# Editing a minibinder against a Paenibacillus DUF1436 protein

A lone tryptophan sits in the binding site of our target, a DUF1436 family protein from an unclassified Paenibacillus. Facing it is a 94-residue minibinder. The structures and binding effects that follow may be plausible, but all are computed, not measured.

Target sequence: MNFDFKDVTVYVDKSNDLFFVPHGIWTVHKVTAEVNNIVELRHPYNTEELQSVIEESFKRCYSQEVDNDFPKVTAIEKHLKIKGYKKAIKNKKVVNLHWDEEGYQVTPTTYSDKKGYVHQEGNTFFLGKELNESSLAEALLKAIRLSEN

Starting binder: SSAERAIEVFRELIDEVPNPSEKLAAQQALRNLEKAVANGDSEVPAHLISVATILQGAAERGHLDVGKSAEATQDESGNVTLRFDKPDKTIIIN

The binder's second helix lies against the target's strands. Its Pro20 rests on target Thr9, Val94 and Tyr117, Ser21 hydrogen-bonds to His23 and Glu34, and Ala25 and Gln28 cover Val31 and Thr32. From the third helix, Ile54 meets that tryptophan, Trp26, while Arg61 reaches the target loop around Phe70.

Each step edits the parent sequence, meaning the best design so far, and is judged against it.

Step 1. Q: Does L24F+A25V reduce the binder's predicted affinity? A: Yes, sharply. In the second helix, Phe24 trades leucine's contact with target Thr32 for Phe5 and His23, while Val25 meets Trp26 and Ala33 instead of Val31 and Thr32. Binder Ile54 also loses Val31. The added bulk may disturb a close fit, and both edits are dropped.

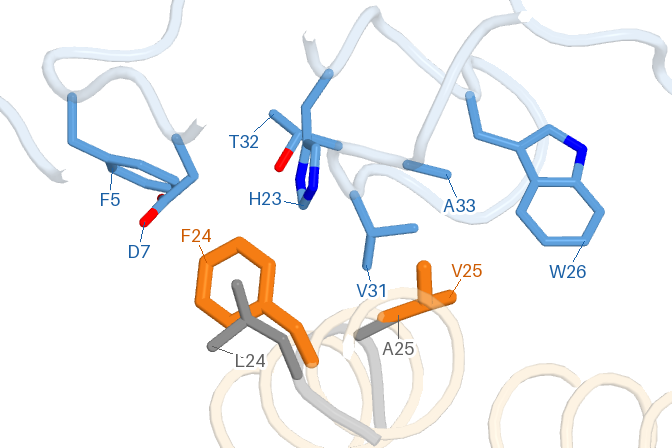
L24F+A25V, with old side chains in gray, new ones in orange, and target residues including Phe5, His23 and Trp26 in blue. Each close-up shows one of several predicted models, with close polar atoms joined by dashes; only those that persist from model to model count as bonds in the text.

Step 2. Q: With E16A+A25V, would you expect a stronger or weaker binder? A: Much weaker, by prediction, so the parent sequence stays. Position 16, in the first helix, only grazes target Lys114 and Lys115 either way. Val25 again leaves target Thr32 for Trp26 and Ala33, and binder Ile54 again loses Val31. The repetition casts suspicion on valine, though it is not tested alone.

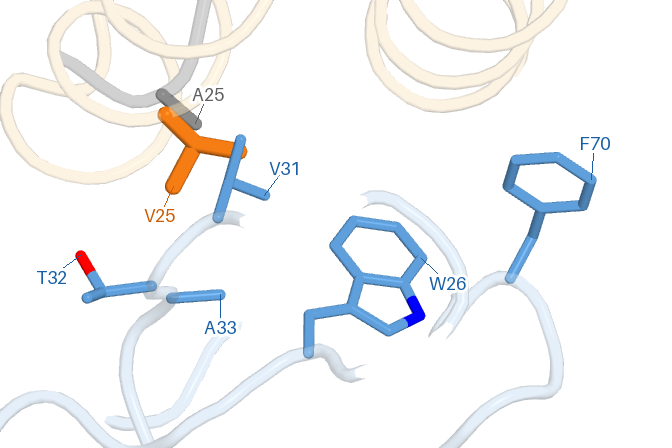
A25V beside target Trp26, Val31, Thr32 and Ala33.

Step 3. Q: Is binding preserved in the D15N+L24I variant? A: No, predicted binding is reduced, and the pair is discarded. First-helix position 15 stays at the fringe, near target Lys115. Ile24 keeps target Thr32 but loses Asp7, perhaps because isoleucine branches closer to the backbone and fills the space differently.

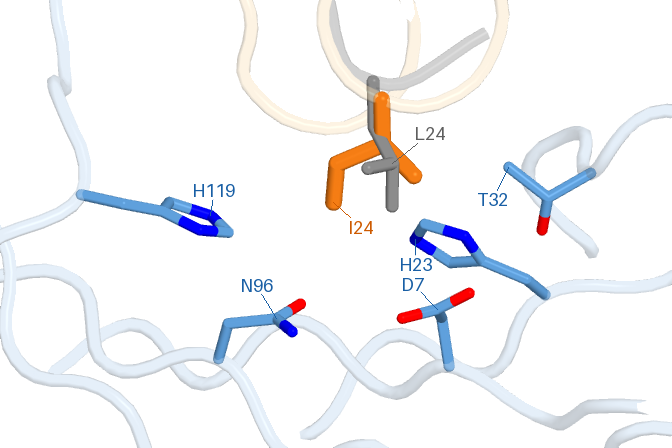
L24I with target Asp7, His23 and Thr32.

Step 4. Q: True or false: Q28K+S50K would cost some binding. A: False; modelled binding is retained. Lys28 gives up glutamine's packing on target Val31 and Thr32 and its hydrogen bond to the Thr32 backbone, but forms a salt bridge with Asp7. In the third helix, Lys50 leaves target His29 for Val31. Gains and losses seem to cancel, and the parent sequence stands.

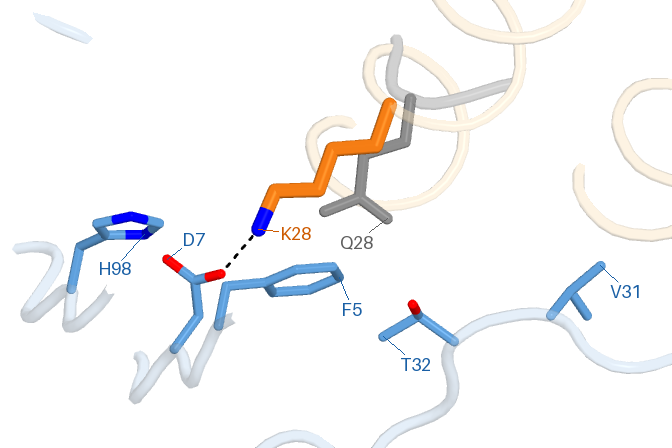
Q28K near target Phe5, Asp7, Val31 and Thr32.

Step 5. Q: Does N19D+A25Y reduce affinity for the target? A: Yes, the predicted drop is large. Loop residue 19 loses target Tyr85, while Tyr25 spreads across Trp26, Val31, Ala33 and Phe70. The binder shifts, and its Ser21 loses both hydrogen bonds. A ring in place of a methyl group may wedge the helix out of position. Neither edit is kept.

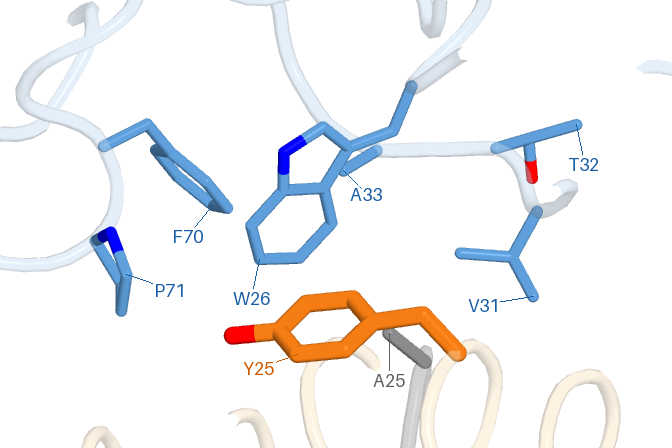
A25Y among target Trp26, Val31, Ala33 and Phe70.

Step 6. Q: Would V17Q+N19L make a stronger or weaker binder? A: Weaker in the prediction, so both loop edits are set aside. Gln17 remains peripheral, and Leu19 has no lasting contact where asparagine leaned on target Tyr85. The binder settles differently, with its Pro20 moving from target Val94 and Tyr117 to Tyr85. A small, neutral polar residue may better suit this spot just before the helix.

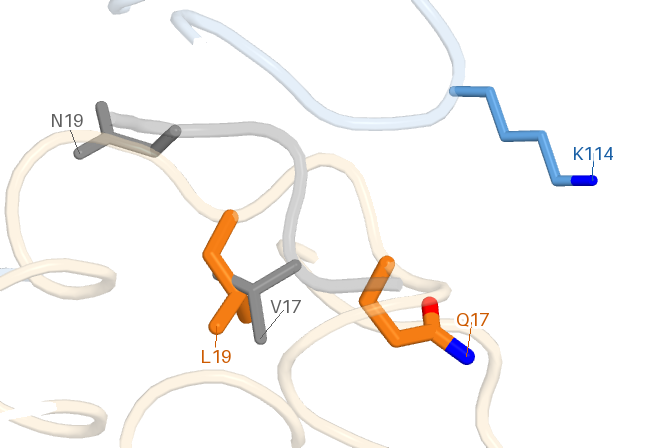
V17Q+N19L near target Lys114, with the old binder overlaid on the new pose.

Step 7. Q: Is binding preserved with S21R+R61Q? A: No, it is predicted to fall steeply. In the parent sequence, which stays, Ser21 bonds to target His23 and Glu34, and Arg61 to the Phe70 backbone. The variant cannot be placed reliably on the target, so its contacts are unknown. Arginine may be too large for serine's place, but either edit could be responsible.

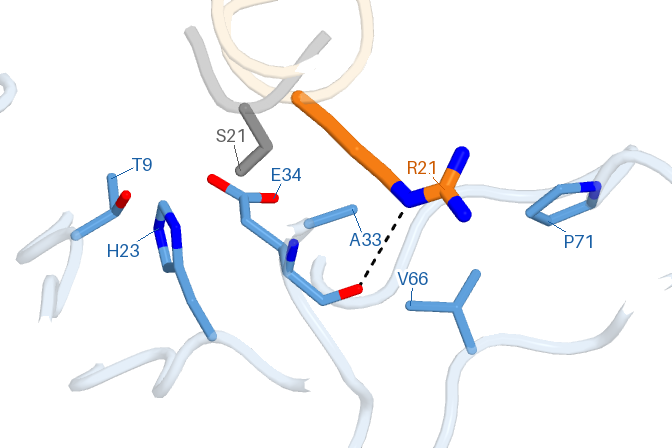
S21R with target Thr9, His23 and Glu34.

Step 8. Q: True or false: P20Y+A58S would cost some binding. A: False; it gains predicted binding and becomes the parent sequence. Tyr20 keeps proline's packing partners and adds target His119. It also hydrogen-bonds to Asn96 and His119 and, through its backbone, to Tyr85. Binder Ser21 exchanges its earlier bonds for one to the Glu34 backbone. Third-helix position 58 makes no regular contact before or after, so tyrosine is the likelier contributor, though the pair is never separated.

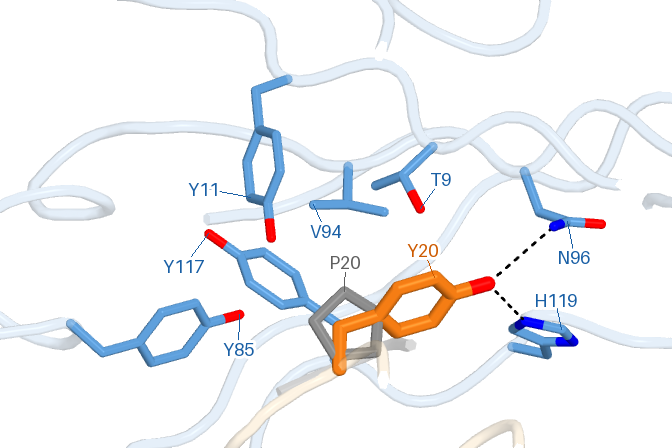
P20Y among target Thr9, Tyr85, Val94, Asn96, Tyr117 and His119.

Step 9. Q: Does P18T+N19S reduce the computed affinity? A: No, it raises it, and both loop edits join the parent sequence. Thr18 only skims the target, as proline did, while Ser19 restores packing on target Tyr85 that had faded. Binder Arg61 gains bonds to the backbone of target Pro71 and Lys72, and binder Ala25 moves from Val31 and Phe70 to Trp26. The new loop may let the helices seat more comfortably.

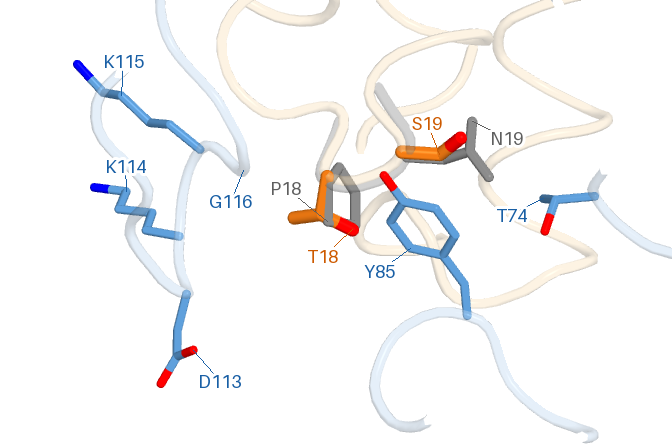
P18T+N19S near target Tyr85 and the stretch from Asp113 to Gly116.

Step 10. Q: Would you call the E22R+R61E variant a stronger or weaker binder? A: Neither; predicted binding is comparable, and the parent sequence stays. Glu61 still lies against target Phe70 and Lys72 but lacks arginine's backbone bonds and its salt bridge with Glu77. On the second helix, Arg22 keeps Phe70 and picks up a bond to the Pro71 backbone, which may compensate.

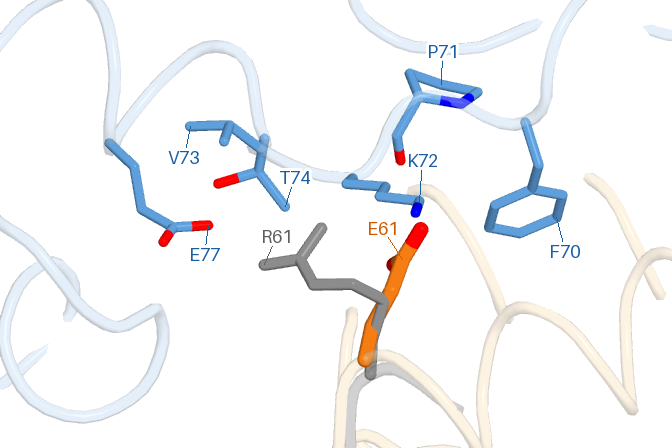
R61E beside target Phe70, Pro71, Lys72 and Glu77.

Step 11. Q: Is binding preserved in the E22N+S50A variant? A: Yes, essentially preserved in the model. Asn22 still touches target Phe70, and Ala50 stays against His29 without serine's hydrogen bond. That bond looks dispensable, although a new salt bridge from binder Glu43 to target Lys30 could mask its loss. The edits are not carried forward.

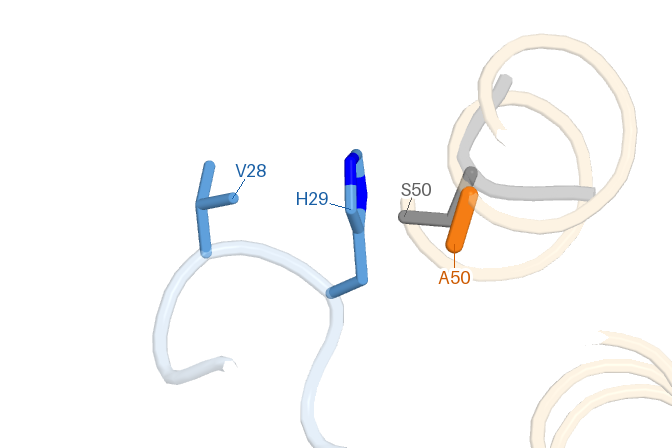
S50A next to target Val28 and His29.

Step 12. Q: True or false: E22M+K23Y would cost some binding. A: True, predicted binding falls, and the pair is rejected. Met22 keeps target Phe70. Tyr23 abandons lysine's bond to the target Lys115 backbone, reaching Val118 and His119 instead. The parent sequence's salt bridge from Asp15 to Lys115 also goes, as does Ser21's bond to Glu34. The new contacts apparently do not repay these losses.

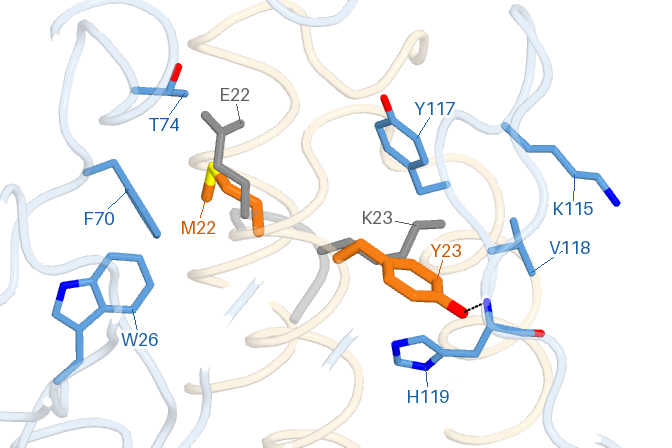
E22M+K23Y with target Phe70, Lys115, Val118 and His119.

Step 13. Q: Does K23R+I54L reduce affinity for the target? A: Yes, computed affinity drops, so the parent sequence holds. Arg23 keeps the bond to target Lys115 and adds one to the Tyr117 backbone, while Leu54 retains Trp26 and His29. These direct contacts do not explain the result. Packing lost elsewhere might: binder Glu22 and Arg61 both come off target Phe70.

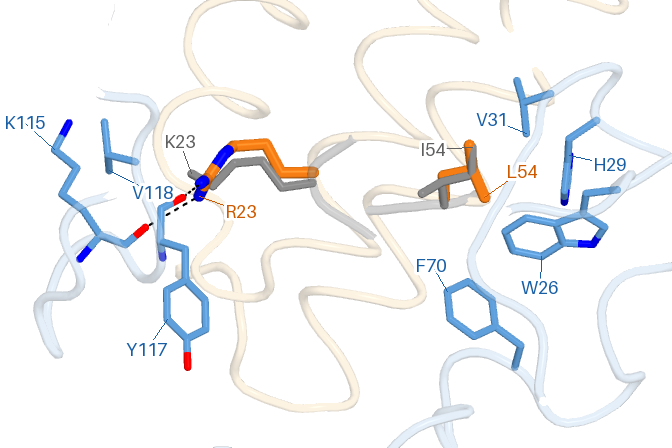
K23R+I54L with target Trp26, His29, Lys115 and Tyr117.

Step 14. Q: Would Y20F+Q28V give a stronger or weaker binder? A: Far weaker, as modelled, and neither edit is kept. Phe20 preserves the ring's packing but, lacking a hydroxyl, loses the bonds to target Asn96 and His119. Val28 keeps Phe5 and Val31 but loses all contact with Thr32. Both edits remove hydrogen bonds, a plausible cause whose share at each position is unknown.

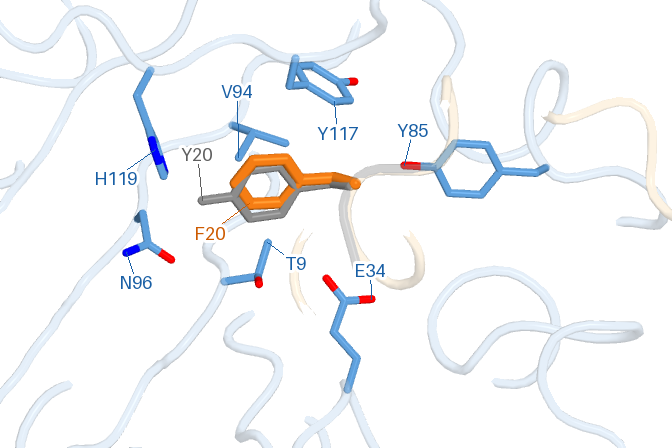
Y20F among target Val94, Asn96, Tyr117 and His119.

Step 15. Q: Is binding preserved with Y20R+H63Y? A: Yes, predicted binding is about the same, and the parent sequence remains. Arg20 reproduces tyrosine's bonds to target Asn96, His119 and Tyr85, keeps most of its packing, and adds a bond to Thr9. Loop residue 63 rests on Tyr85 either way. Reach and hydrogen bonding may matter more at position 20 than an aromatic ring.

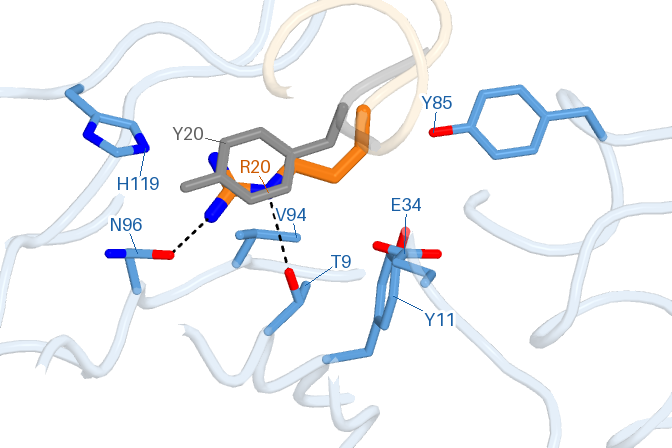
Y20R among target Thr9, Tyr85, Asn96 and His119.

The best design comes from step 9 and carries P18T+N19S+P20Y+A58S. It is predicted to bind far better than the start, with a confidently modelled interface.

Final binder: SSAERAIEVFRELIDEVTSYSEKLAAQQALRNLEKAVANGDSEVPAHLISVATILQGSAERGHLDVGKSAEATQDESGNVTLRFDKPDKTIIIN

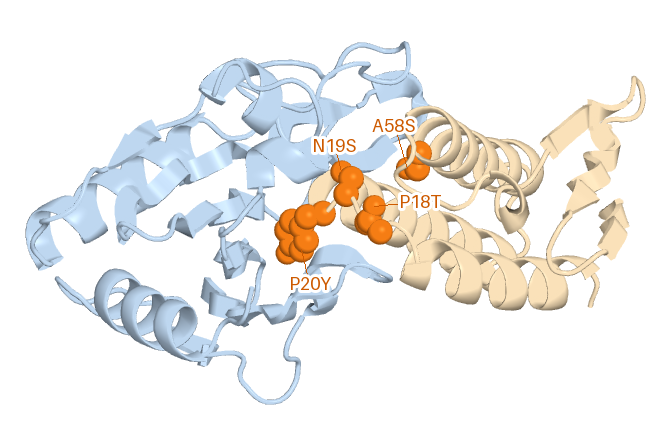
The final complex, with the target in pale blue, the binder in pale orange, and side chains that differ from the start as orange spheres.

What does this target want from a binder? Because the edits come in pairs, single-position lessons are inferences. The predictions favor a long side chain at binder position 20, tyrosine or arginine, that covers target Thr9, Val94 and Tyr117 while hydrogen-bonding to Asn96 and His119. Around it, they favor small polar residues at 19 and 21, facing target Tyr85 and Glu34, and lysine at 23 for the Lys115 backbone.

Further along, they favor alanine at 25, a long polar residue at 28 that can bond to target Thr32 or Asp7, and isoleucine at 54 against Trp26. Binder positions 22, 50 and 61 look more forgiving, though packing on target Phe70 seems worth keeping. The predictions argue against adding bulk at 25, and against replacing the hydrogen-bonding side chains at 20 and 28 together with purely hydrophobic ones.